A tyrosine on one of the target's helices sat at the heart of this site, among isoleucines and a methionine, with acidic residues on either side. The target was a response regulatory domain-containing protein from Candidatus Falkowbacteria, and the binder was a nanobody. Every structure and binding effect here was computed, not measured.

Target: MKEKKKANVLLVDSDKISLMYYGEILKNYFTNIYKTENGQSAKGIISQLEDKQACFDLAIIYNKLDDMPGQEICQLVRAKNQKAKIITVTTNPFSYKIANARAEGFDNYLLKPVTVQKFLEVIRD

Starting nanobody: EVQLVESGGGTVQPGGSLRLSCEVSGTISNIIAMGWDRQAPGKQRELVATIFSSGLKHYADSVKGRFAISRDKDKNTVYLEMNNLKPEDTAVYYCDVHWLVGPRGDPADSWGQGTQVTVSS

Predicted complex (target, then binder):
């Protein structure tokens, strides 16, 4: 609400339009937003932050990345910050529910297409 | 099938203005974003402006403050108001739509044939 948070935010989604959208929502709330399109690049970014003795506080990760399951990136973020808020994004409303997200290590999930209201509700808890 | 029809291109002098229109028709659902790309001769296609289904907008740095994107929800029409046009804005402008298809909601793009914008003295 008042000033942008200094928290580190990771956005991982193979769809560039989705990354742009999430960035536009978040730019008024956070100063350190990292966007990438695949899991391998996400691992590199996580490692770079670790070299600077930092970690991600918020992550938005598409559950089925082109090169690996989003769960794999979730595990890496969680390993560096047990209190990170990690949200997955999915397009499958019939078979993906909160229990699936939590079983994979995510705190919550979003269904595409994502509304601004729903996005903000989920990242706030 | 989805059809996109651009209009409003033309030739103007530097500093001039144009308004592009794109009407999207056909069977389309779950639109995520609509927008405009452009391609100048000998250059790669680049994003110009995007309006998301939420109403949020995104602009390329080169056009911020000069271009404005908007959408008419009733007609599935997207507009690009181009002001203070410069010679470097000369390009073919393509309307695009980004949407989800099928029961799995896979992302898809569709775009039109383009409309020519020429800025010359």
């Amino acid at each position: 609400m008042k000033e942008k948070k200094k928290a580190n935010v990771l956005l991982v989604d193979s769809d560039k339009i989705s990354l742009m959208y999430y960035g536009e929502i978040l730019k008024n709330y956070f100063t350190n937003i990292y966007k990438t399109e695949n899991g391998q690049s996400a691992k590199g970014i996580i490692s770079q932050l670790e070299d600077k003795q930092a970690c991600f506080d918020l992550a938005i990760i598409y559950n089925k990345l082109d090169d690996m399951p989003g769960q794999e990136i979730c595990q890496l973020v969680r390993a560096k910050n047990q209190k990170a808020k990690i949200i997955t994004v999915t397009t499958n409303p019939f078979s993906y529910k909160i229990a699936n997200a939590r079983a994979e290590g995510f705190d919550n999930y979003l269904l595409k297409p994502v509304t601004v209201q729903k996005f903000l509700e989920v990242i706030r808890d | 099938e989805v059809q996109l029809v651009e209009s409003g291109g033309g030739t103007v002098q530097p500093g001039g203005s144009l308004r592009l229109s794109c009407e999207v028709s056909g069977t389309i659902s779950n639109i995520i974003a609509m927008g405009w790309d452009r391609q100048a001769p000998g250059k790669q296609r680049e994003l110009v402006a995007t309006i998301f289904s939420s109403g949020l907008k995104h602009y390329a740095d080169s056009v911020k403050g000069r271009f404005a994107i908007s959408r008419d929800k009733d007609k599935n029409t997207v507009y690009l108001e181009m002001n203070n046009l410069k010679p470097e804005d000369t390009a073919v402008y393509y309307c695009d739509v980004h949407w989800l298809v099928g029961p799995r909601g896979d992302p898809a793009d569709s775009w039109g044939q383009g409309t020519q914008v020429t800025v010359s003295s």

Numbering runs sequentially along each chain, without an antibody scheme. At the start, the binder's CDR2 lay across that tyrosine, Y21, and its helical neighbors, while CDR3 reached the target's loops.

## Mutant 1: H98F

In CDR3, the binder's H98 hydrogen-bonded to target D15 and rested against I17. H98F on the target was a probable severe impairment. No reliable pose emerged, perhaps because phenylalanine cannot donate a hydrogen bond to aspartate.

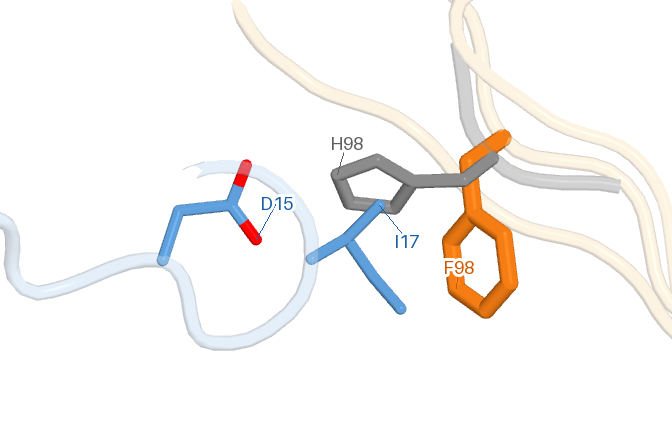
H98F overlaid on the earlier pose near D15 and I17, with the old side chain gray, the new one orange and target residues blue. In every panel, a dashed line is a polar contact in that particular model; the text follows the consensus of the predictions, so the two can differ.

## Mutant 2: I32F

I32, in CDR1, only grazed the target's I17. When I32F was modeled, the complex was stabilized. The phenylalanine lay against both I17 and Y21, so its larger ring probably covered greasy surface that isoleucine could not reach. This became the running best.

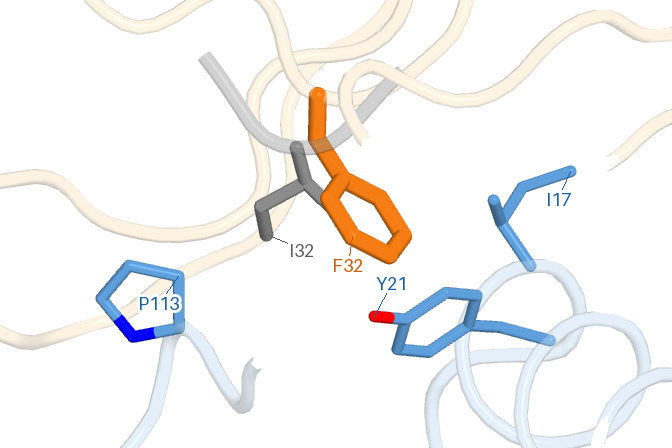
I32F with target I17, Y21 and P113.

## Mutant 3: T50R

T50, in CDR2, leaned on target M20. For the T50R variant, predicted binding improved, and the mutation was kept. Arginine contacted I17 instead, with no salt bridge evident, so its long hydrocarbon stem may have been the useful part.

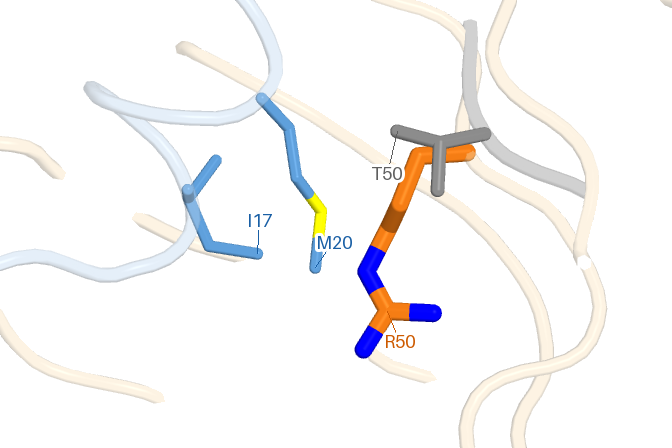
T50R with target I17 and M20.

## Mutant 4: L56K

L56, also in CDR2, nestled among the target's Y21, I25 and V116. The L56K binder was predicted to bind far more weakly than the running best. It could not be placed with confidence; a charge probably suited this hydrophobic patch poorly.

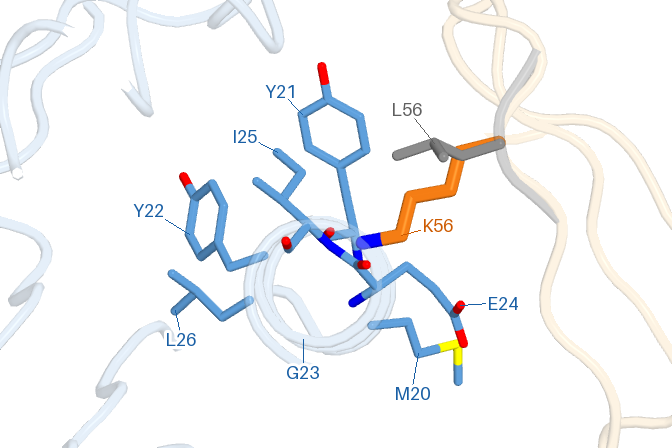
L56K overlaid on the earlier pose beside target residues M20 through L26.

## Mutant 5: L56F

Next, the same leucine, against Y21, I25 and V116, became phenylalanine. The bottom line was much poorer predicted binding. The ring kept I25 and V116 and met E24, but lost Y21. Apparently shape mattered here as well as hydrophobicity.

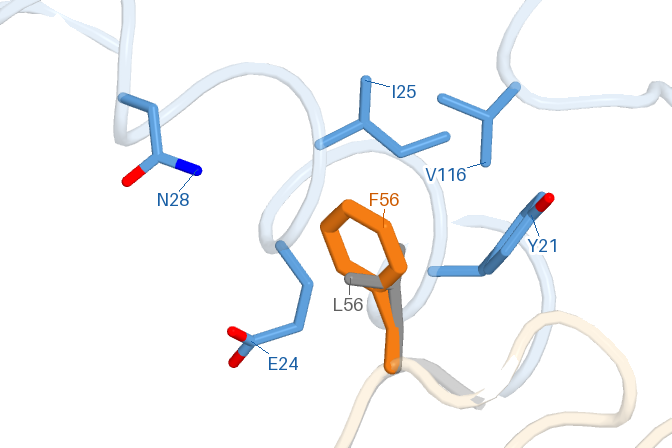
L56F with target Y21, E24, I25, N28 and V116.

## Mutant 6: F52H and L56V

Both mutations lay in CDR2, where F52 covered the target's I17, M20 and Y21, and L56 met Y21, I25 and V116. Given this pair, the model expected greatly diminished binding and offered no dependable pose. A more polar ring or a shorter side chain could each have weakened the packing.

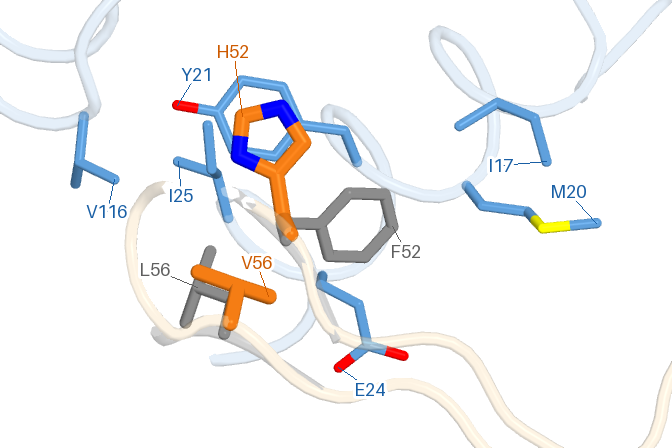
F52H and L56V overlaid on the earlier pose near target I17, M20, Y21, E24, I25 and V116.

## Mutant 7: A33W and F52E

A33, in CDR1, just brushed target I17, while F52 spanned I17, M20 and Y21. Together, A33W and F52E were a probable major impairment. The pose was uncertain, and crowding by tryptophan could not be separated from putting a charge on nonpolar surface.

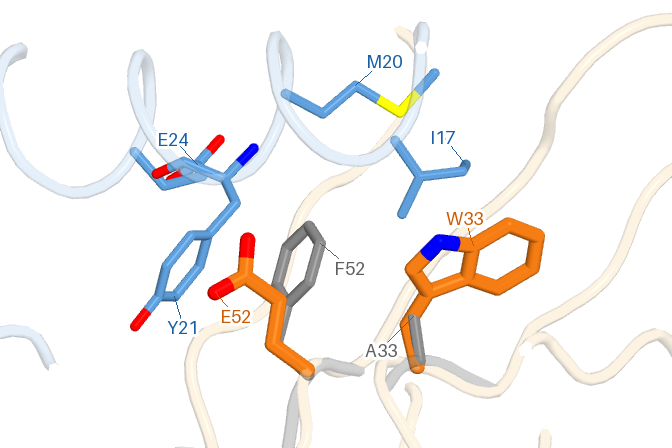
A33W and F52E overlaid on the earlier pose near target I17, M20, Y21 and E24.

## Mutant 8: F52M

This time F52, on the target's I17, M20 and Y21, changed alone. When F52M was modeled, the complex was strongly destabilized, with no trustworthy pose. Methionine is hydrophobic too, which suggested that the flat, rigid ring itself mattered.

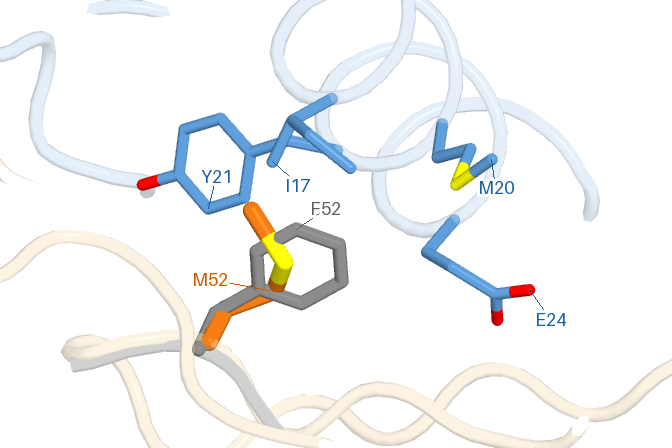
F52M overlaid on the earlier pose near target I17, M20, Y21 and E24.

## Mutant 9: F32G

The binder's F32 lay against target I17 and Y21. For the F32G variant, predicted binding deteriorated sharply. Glycine made no lasting contact, and the binder's L100 left target P113 and picked up I17. That shift evidently could not replace the missing ring, and glycine may also have loosened CDR1.

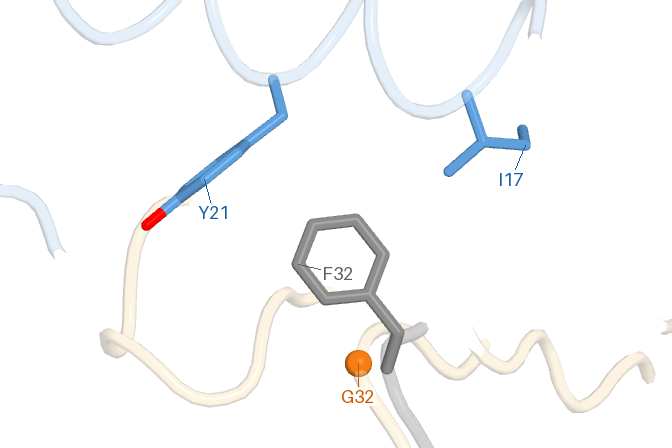
F32G with target I17 and Y21.

## Mutant 10: F52M and H98Y

F52 covered target I17, M20 and Y21, while H98 bonded to D15 and touched I17. This double mutant was expected to bind far more weakly than the running best. Its placement was unreliable, and since F52M alone had done as much, little could be learned about the tyrosine.

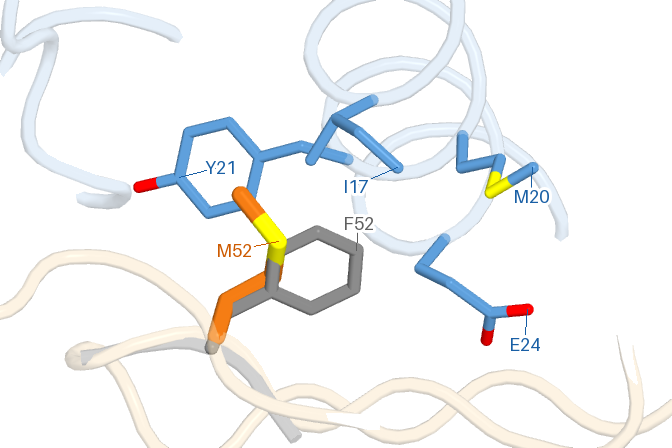
F52M overlaid on the earlier pose near target I17, M20, Y21 and E24.

## Mutant 11: K57Y and L100Q

K57, in CDR2, skimmed target E24, and L100, in CDR3, rested on K112 and P113. The bottom line was improved predicted binding, so both mutations joined the running best.

Y57 still hardly met E24. Q100 gave up P113 but kept K112, and hydrogen-bonded to the target's S18, Y22 and V114 backbone. The binder's V101 also gained contact with K112. Glutamine's amide can both donate and accept hydrogen bonds, a plausible source of the gain, though neither mutation was tried alone.

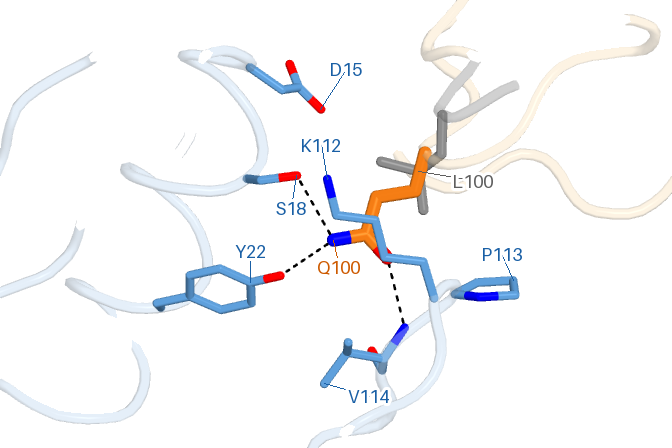
L100Q with target D15, S18, Y22, K112, P113 and V114.

## Mutant 12: L56F

In this new background, L56 touched the target's Y21, E24 and I25. Given L56F, the model expected diminished binding. The ring met E24, I25 and V116 but again lost Y21, suggesting that leucine fitted more snugly beside the tyrosine.

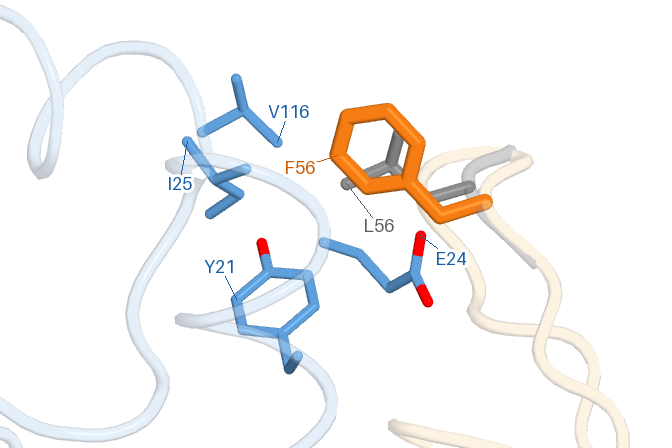
L56F with target Y21, E24, I25 and V116.

## Mutant 13: F52Q

F52 still sat over target I17, M20 and Y21. F52Q was a probable severe impairment, leaving the pose in doubt. Like the other replacements here, glutamine lacked the broad nonpolar ring that this surface seemed to need.

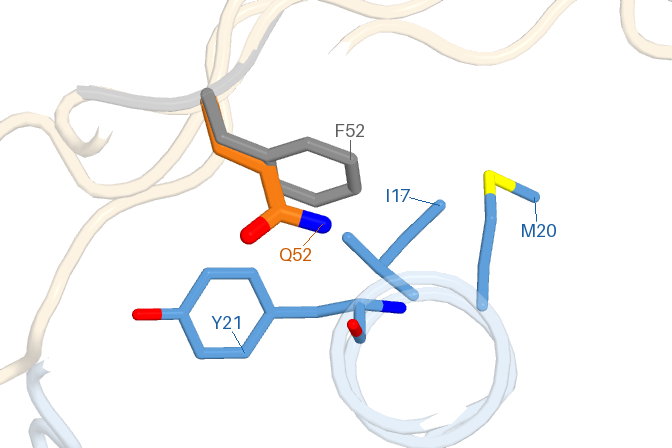
F52Q overlaid on the earlier pose near target I17, M20 and Y21.

## Mutant 14: G105N

G105, in CDR3, made only glancing contact with target T91. When G105N was modeled, the complex was essentially unaffected, and the running best stood. Asparagine did hydrogen-bond to T91, but such a bond may merely have replaced one to water.

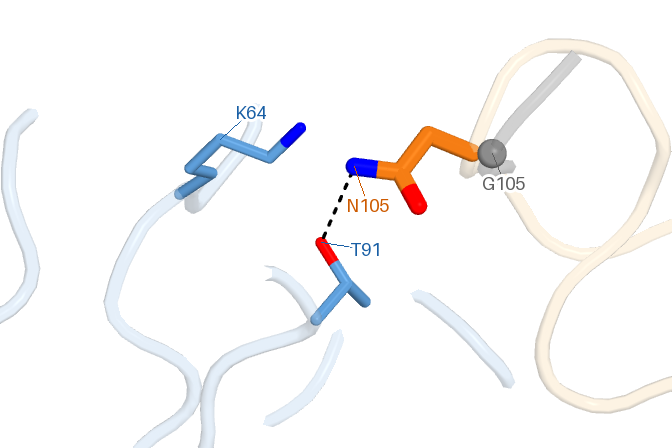
G105N with target K64 and T91.

## Mutant 15: H58I

H58, in CDR2, lay against target M20 and E24 and hydrogen-bonded to the glutamate. For the H58I variant, predicted binding persisted about unchanged, and histidine was retained. Isoleucine touched the same residues without the bond, while the binder's R50 and F52 lost contact with M20. The contacts did not explain why these losses cost so little.

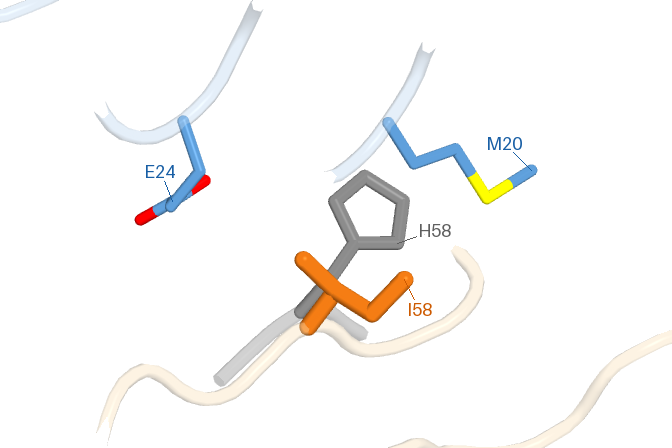
H58I with target M20 and E24.

## Mutant 16: Y57Q

The binder's Y57 scarcely reached target E24. The Y57Q binder was predicted to bind about as strongly as the running best, which stayed in place. Glutamine was equally peripheral, suggesting that the earlier double mutant owed more to Q100 than to the tyrosine.

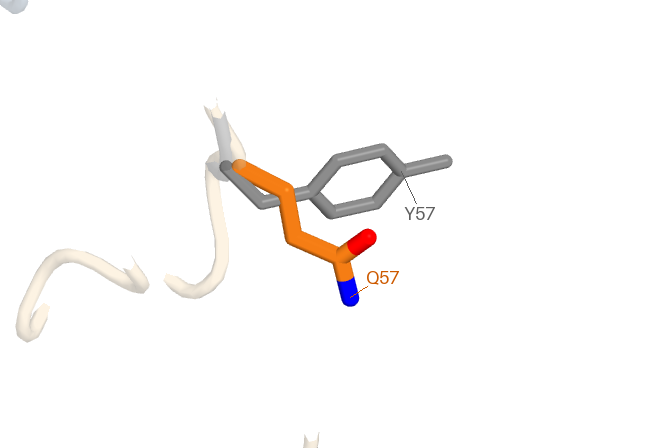
Y57Q, with no target residue close enough to be drawn.

## What the target wanted

The best design overall carried I32F, T50R, K57Y and L100Q. It had a confidently modeled interface and was predicted to bind far better than the start.

Final nanobody: EVQLVESGGGTVQPGGSLRLSCEVSGTISNIFAMGWDRQAPGKQRELVARIFSSGLYHYADSVKGRFAISRDKDKNTVYLEMNNLKPEDTAVYYCDVHWQVGPRGDPADSWGQGTQVTVSS

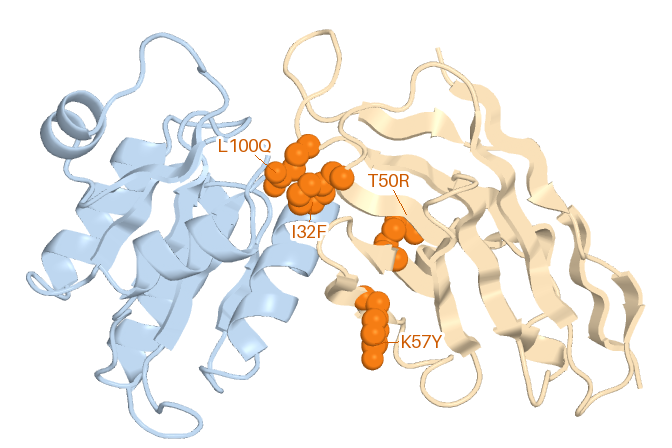
The whole final complex, with the target pale blue, the binder pale orange and side chains that differ from the start as orange spheres.

The predictions favored close nonpolar cover over the target's I17, M20 and Y21: phenylalanine at binder positions 32 and 52, arginine alongside at 50, and leucine at 56 between Y21 and I25. In CDR3 they favored well-placed polar groups, with H98 bonding to target D15 and, probably, Q100 bonding to S18, Y22 and the V114 backbone. Binder positions 57, 58 and 105 tolerated the alternatives tried, so not every hydrogen bond counted. The changes to avoid, by these predictions, were removing the ring at 32 or 52, putting a charge or a bulky ring at 56, and trading the histidine at 98 for a ring unable to hydrogen-bond.